# Minibinder variants against UPF0102 protein DCR49_06690

The target was UPF0102 protein DCR49_06690 from Delongbacteria bacterium.

Target sequence: MVTSKTDNKKTGNMGEDIAAQFLEDKGFRIIQRNFRYSTFGEIDIIAKQNEYLVFIEVKTYKTEEFGEPFLLVNRKKQEKIRKLAQIFMLQKKITDIDCRFDVIGIKIGKGDLGNLINHIDNAF

Starting binder: DDDDDDDDADELLAALLALVAAFARANGLSKAEYAELVRDFLAFFEIFMDIAADDDGGGSSRDLFRAFIRINRRFWARQLRRRRARRARRR

Modelled complex:
């Protein structure tokens, strides 16, 4: 009998890894993952696409019951992510690029055909 | 005679808040929109002061200050666009 007491951490890591690979396949350049500042929280993925600096929130589905409402980011989280984006840009002195905030939903399925990816551009 | 930095920081903050007010007036922000903009600005200004005091990040203080202003202006404009889009949907 095999225990799976680390499956939750692996599932979260897998979702973010899947999202990062998906973005690279679409031509995004990953700049940084898991950017954190003080107690403000973190941004899962920061990437560049053409003339946009894109800040991405990754949500991994736990059940098939959630769909598009699951991809909504509540107002307080949106404010935190926007503030973290400003901090990132200030620390890197990035001032001449437009920002975009995206959400990627990942449903990890059984086998390769089961993975579902939903990418919402400019979600907030 | 005036070499204390605490007075300079207060004067800087006042000048920057005047820029926020000028933006709000030029774009016709409501009282609620203006209050939210000021709160967001003040939170970011506190962080700017911490970063400026802690580490230059390899650049001069002027470069960091210019970045702070340009980043704020971009986010102010973006916030305004989002609010206008939201109002258009309410009819």

All structures and binding effects described here were predicted by computation, and none was measured.

## 1. I51W and R78L

The predicted effect of I51W with R78L was strongly negative. No reliable complex emerged, so the starting design was kept. In it, binder I51 on helix 2 lay against target Y37 and L90, while R78 on helix 3 touched target F101 and hydrogen-bonded to N122 and the F124 backbone. Leucine cannot make those bonds, and tryptophan may have been too bulky.

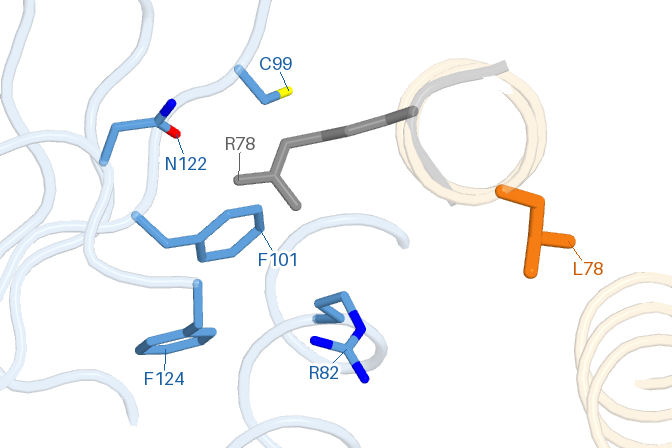
R78L overlaid on the earlier pose near target F101, N122 and F124, with the old side chain gray, the new one orange and target residues blue. Here and below, any dashes link polar atoms that lie close in one sampled model; the description keeps to bonds found in a majority of the models.

## 2. I51F and L64P

I51F and L64P were expected to reduce affinity sharply. The variant's placement was uncertain, and it was dropped. Binder L64 had rested against target L90 and K93. Proline may have distorted helix 3, though the larger ring at 51 could also have contributed.

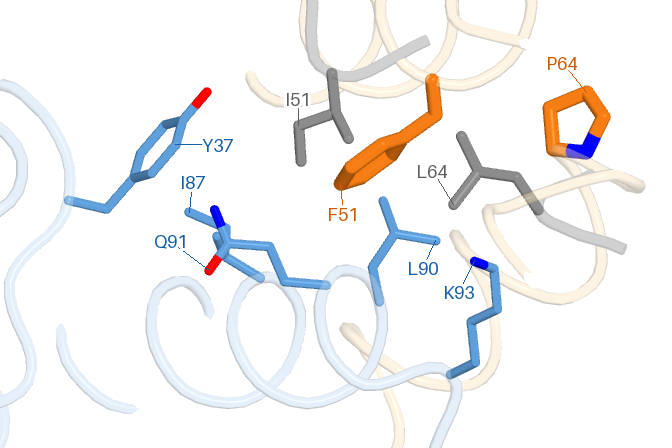
I51F and L64P overlaid on the earlier pose near target Y37, L90 and K93.

## 3. E36K, L64K, F68W and N72V

Combining E36K, L64K, F68W and N72V had a negative predicted effect, and the starting design stayed. Binder K36 removed a like-charge pairing with target E79 but found no stable partner. K64 only grazed target L90, and W68 and V72 remained marginal. Binder F44 also lost L90, so poorer cover of that leucine may have outweighed a new hydrogen bond from binder Q79 to target R82.

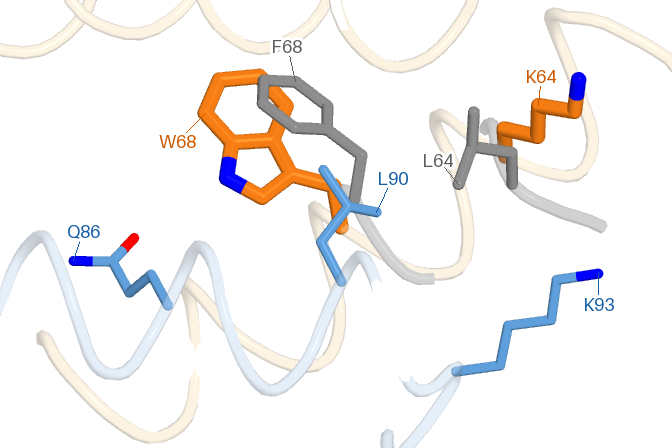
L64K and F68W beside target Q86, L90 and K93.

## 4. E36Q and R70K

E36Q with R70K was predicted to leave affinity essentially unchanged and was not adopted. Binder K70 reproduced arginine's contact with target T95 and its salt bridge to D96. Q36 removed the like charge near target E79 without evident benefit.

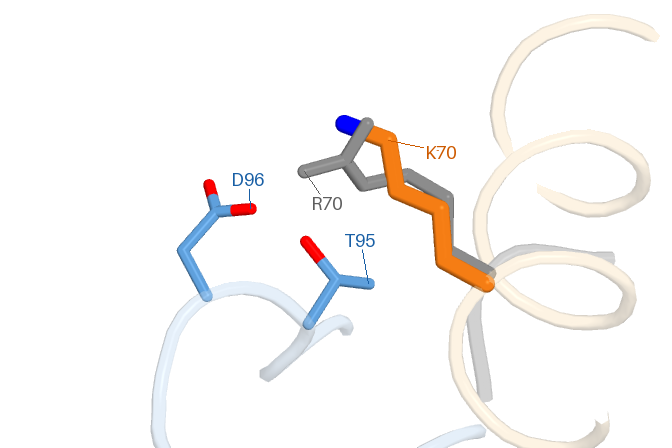
R70K beside target T95 and D96.

## 5. D63Q and I71T

For D63Q with I71T, the predicted effect was strongly negative, and no dependable pose was found. Binder D63 had only brushed target K93, whereas I71 sat among target Q86, M89, L90 and T95. A smaller, more polar threonine in that greasy site was the likelier cause. The pair was discarded.

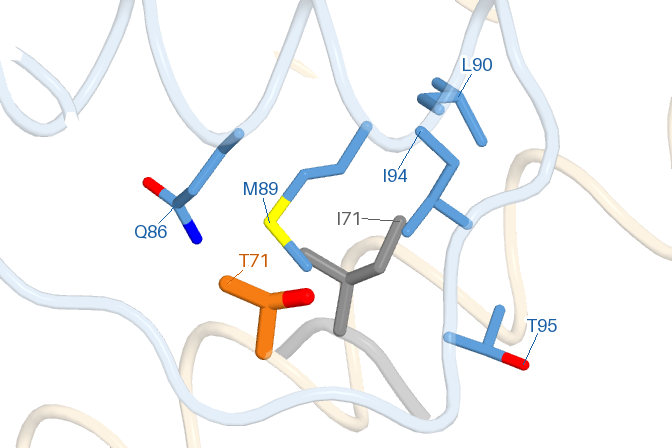
I71T overlaid on the earlier pose among target Q86, M89, L90 and T95.

## 6. A43L, I47T, F48M and R70K

A large loss of affinity was expected from A43L, I47T, F48M and R70K, which could not be placed reliably and were dropped. Binder I47 had contacted target Y37, F40, K83 and I87, F48 had met L90, and A43 had skimmed K83. Since R70K was tolerated in variant 4, the helix 2 mutations were the more plausible culprits.

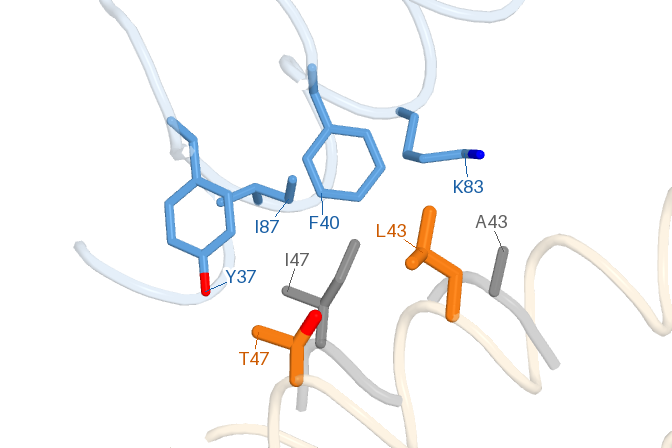
I47T and A43L overlaid on the earlier pose near target Y37, F40, K83 and I87.

## 7. F44N and F75M

F44N with F75M was expected to enhance affinity and became the best design so far. Binder F44 had leaned on target Q86, I87 and L90; asparagine instead hydrogen-bonded to K83 and Q86, suiting the polar side of that helix. M75 kept the ring's contacts with target R82, Q86, C99 and F101 but not A85 or M89. Binder F68 now covered target L90, and binder D40 and D55 formed salt bridges with target K83 and K93, respectively. Neither mutation could be credited alone.

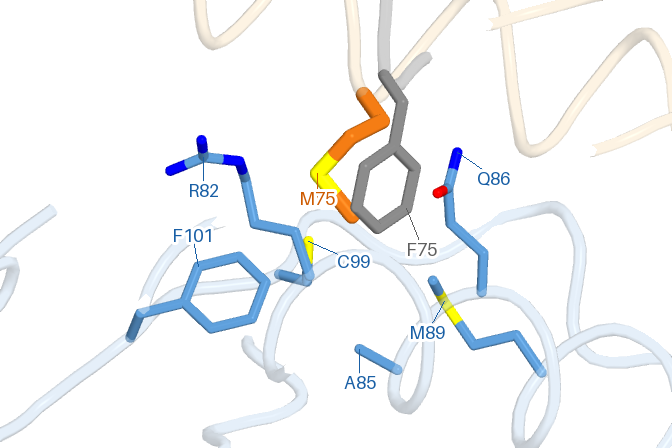
F75M among target R82, A85, Q86, M89, C99 and F101.

## 8. I47E, I51M, R70Q and I71Y

The predicted effect of I47E, I51M, R70Q and I71Y was strongly negative, with no credible pose, so variant 7 stood. Binder E47 brought charge to a site lined by target Y37, F40 and I87, and Q70 could not form a salt bridge with D96. The isoleucines contacting target L90 changed shape too, leaving several possible causes.

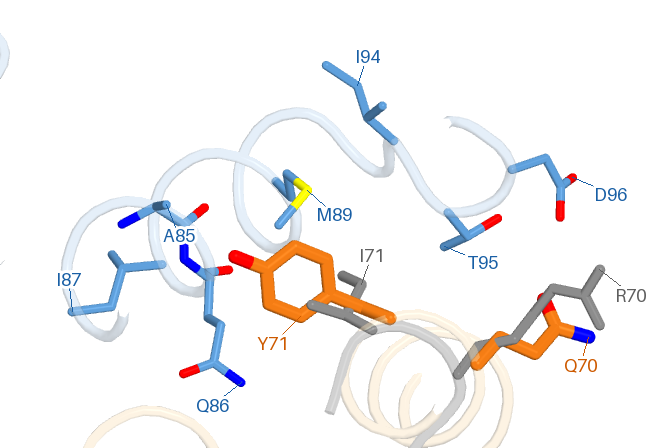
I71Y and R70Q overlaid on the earlier pose near target Q86, M89, T95 and D96.

## 9. N44L, F68M, R70A and M75T

Together, N44L, F68M, R70A and M75T were expected to reduce affinity greatly. The complex was too uncertain to inspect, and the set was rejected. Binder L44 could not hydrogen-bond to target K83 or Q86, nor A70 pair with D96. Threonine at 75 was probably too short to span target R82 to F101.

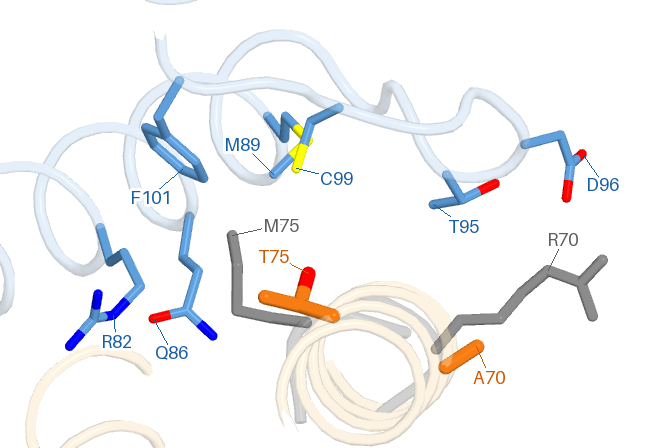
M75T and R70A overlaid on the earlier pose near target R82, T95, D96 and F101.

## 10. G28N, A67L, R70K and Q79R

G28N, A67L, R70K and Q79R had a positive predicted effect, making this the best design so far. Binder A67 had scarcely reached the target, whereas leucine settled against target K93 and T95. Binder R79 gained a salt bridge to target E79, despite lying beside the positive target R82. These gains may have offset two lost salt bridges, from binder position 70 to target D96 and from binder D40 to target K83. Position 28, in a binder loop, had no lasting contact before or after.

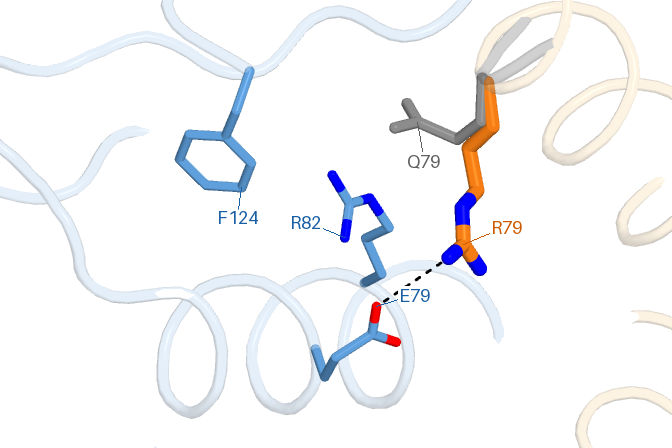
Q79R beside target E79, R82 and F124.

## 11. I51V and M75F

I51V with M75F was expected to reduce affinity and was not kept. Binder V51 still touched target Y37 and L90, and F75 added A85 to methionine's partners, which by now included M89. Binder N44 lost its hydrogen bond to target Q86, but the contacts otherwise did little to explain the decline.

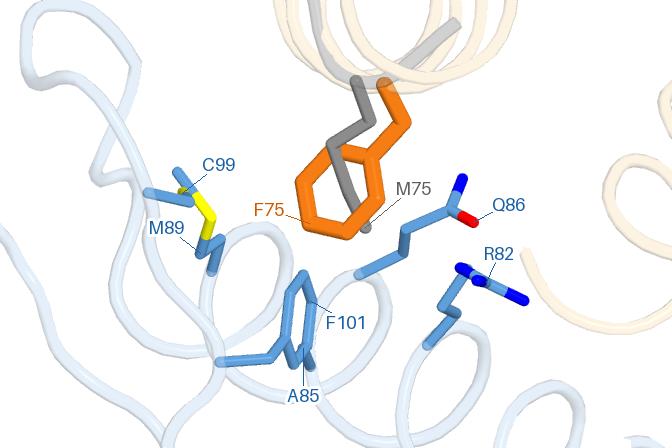
M75F among target R82, A85, Q86, M89, C99 and F101.

## 12. N44L and L64F

The predicted effect of N44L with L64F was strongly negative, leaving variant 10 in place. Binder L44 merely rested on target K83, giving up the hydrogen bonds to K83 and Q86. F64 reached target K93 as well as L90, but binder F68 lost L90 and I47 lost K83. Both the missing polar bonds and crowding around L90 were plausible causes.

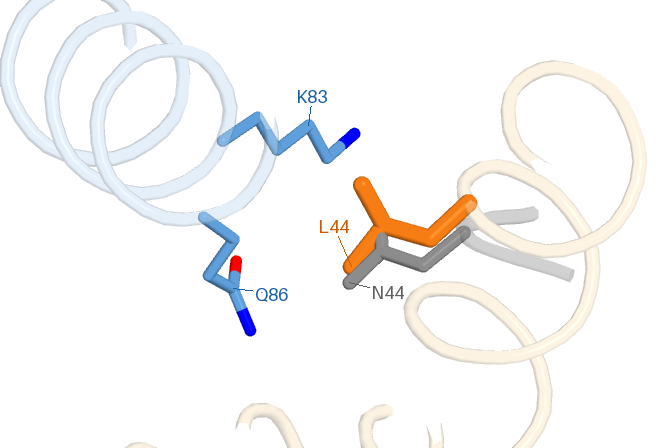
N44L beside target K83 and Q86.

## 13. I71S, N72S, R74Q and M75Y

I71S, N72S, R74Q and M75Y were expected to reduce affinity severely, gave no trustworthy pose and were dropped. Binder N72 had hydrogen-bonded to target Q86. R74 had lain along target D96 and I97, bonding to the T95 backbone and pairing with D98. Losing that charge and the nonpolar bulk of binder I71 may have unseated helix 3.

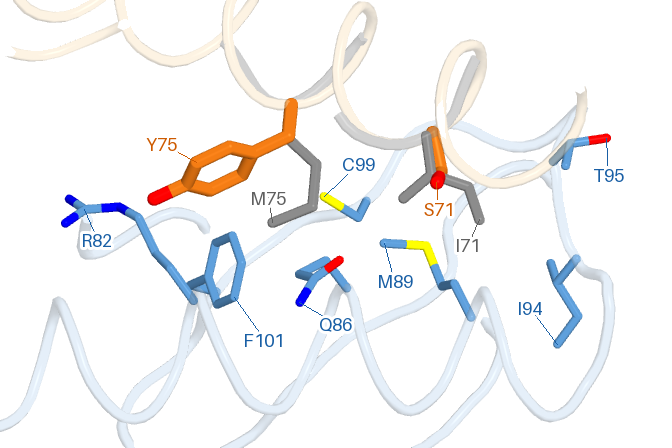
M75Y and I71S overlaid on the earlier pose near target Q86, M89, T95 and F101.

## 14. N44D and I71R

N44D with I71R had a strongly negative predicted effect and was set aside, its binding mode unresolved. Aspartate at binder 44 might still pair with target K83, though it lacks asparagine's donor group. Arginine at 71 seemed the greater liability, placing charge against target M89 and L90.

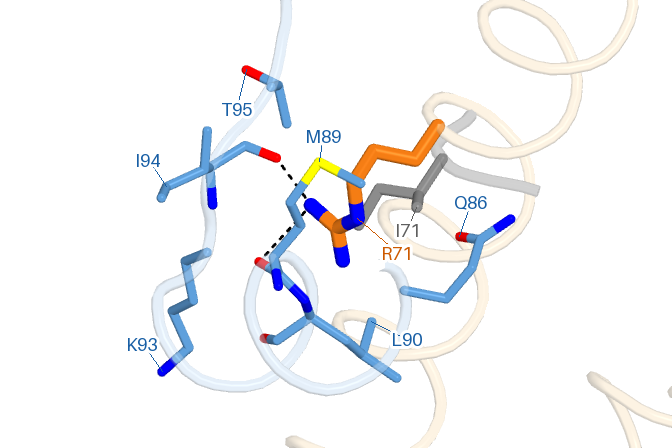
I71R near target Q86, M89, L90 and T95.

## 15. I47A and M75G

A steep fall in affinity was expected from I47A with M75G. No convincing complex formed, and neither was retained. The mutations stripped away binder side chains facing target Y37, F40 and I87 at one site and M89, C99 and F101 at another. Glycine may also have loosened helix 3.

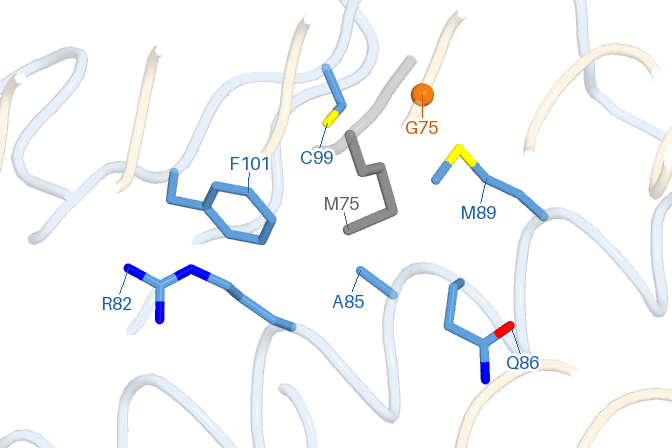
M75G overlaid on the earlier pose near target R82, Q86, M89, C99 and F101.

## 16. I51F and L67F

For I51F with L67F, the predicted effect was strongly negative, and the best design so far was unchanged. Both rings kept their predecessors' partners, and binder F51 added target Q91. However, binder I47 lost target Y37 and L64 lost L90, suggesting that the extra bulk pushed neighbors away.

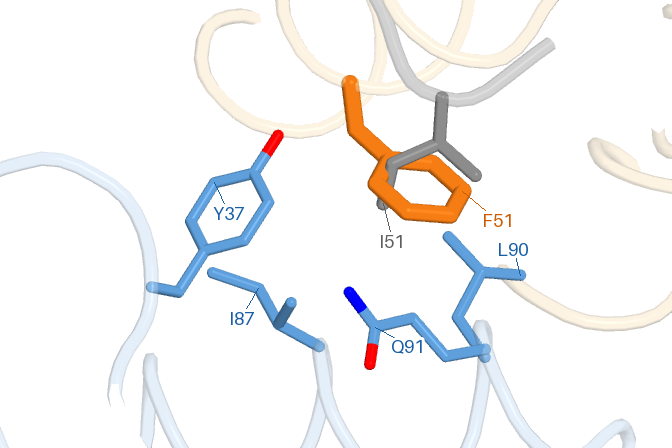
I51F beside target Y37, I87, L90 and Q91.

## 17. A43V and L67V

The predicted effect of A43V with L67V was about neutral, and they were not carried forward. Binder V43, like alanine, only grazed target K83, while V67 kept K93 and T95 and added L90. Binder R79 lost its salt bridge to target E79, but binder E36 and D40 also no longer lay near that like charge, so these changes may have balanced.

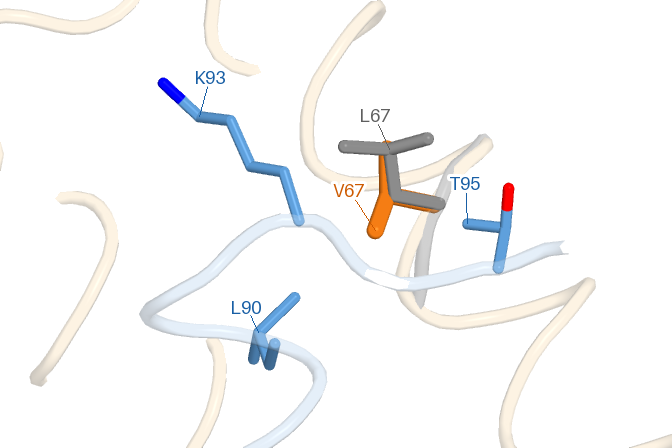
L67V beside target L90, K93 and T95.

## 18. I71W and R78V

I71W with R78V was expected to reduce affinity substantially and was rejected. Binder W71 met target A85, Q86 and M89 but lost L90 and T95. V78 made no persistent contact, whereas arginine had lain against target C99 and F101 and hydrogen-bonded to N122 and the C99 and F124 backbones. Binder I47 and F48 also lost target Y37 and L90, respectively, hinting at a wider shift.

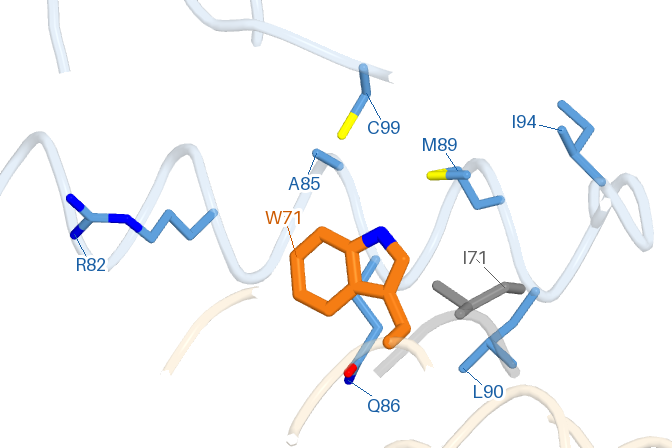
I71W among target A85, Q86, M89 and L90.

## What the predictions favor

Variant 10 was the best design overall, with a confidently modelled interface. It differed from the start by G28N, F44N, A67L, R70K, F75M and Q79R.

Final binder: DDDDDDDDADELLAALLALVAAFARANNLSKAEYAELVRDFLANFEIFMDIAADDDGGGSSRDLFRLFIKINRRMWARRLRRRRARRARRR

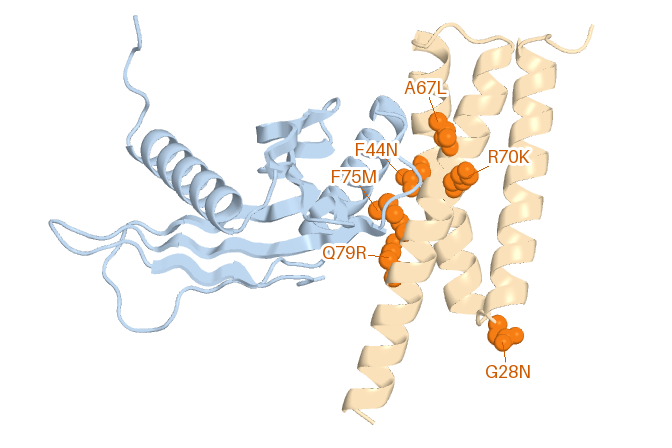
The final complex, with the target pale blue, the binder pale orange and side chains that differ from the start as orange spheres.

Mutations always came in groups, so preferences at single positions are inferences. The predictions favor a closely fitted nonpolar core: binder I47 and I51 at the target patch of Y37, F40, I87 and L90, with F48, L64, F68 and I71 also surrounding L90. The best design placed methionine at 75, facing target M89, C99 and F101, and leucine at 67 against target K93 and T95, where valine also appeared tolerable.

Around this core, the predictions favor polar side chains with specific partners. Binder N44 and N72 hydrogen-bonded to target Q86, and N44 also to K83. Long, basic R74 and R78 reached the target backbone, with R74 pairing with D98 and R78 bonding to N122. Salt bridges at binder 70 and 79 seemed more dispensable.

The changes to avoid are shrinking I47, I71 or M75, putting charge or proline into the core, adding aromatic bulk at 51 or 71, and replacing N44 or R78 with aliphatic residues. Every variant containing one of these was predicted to bind more weakly.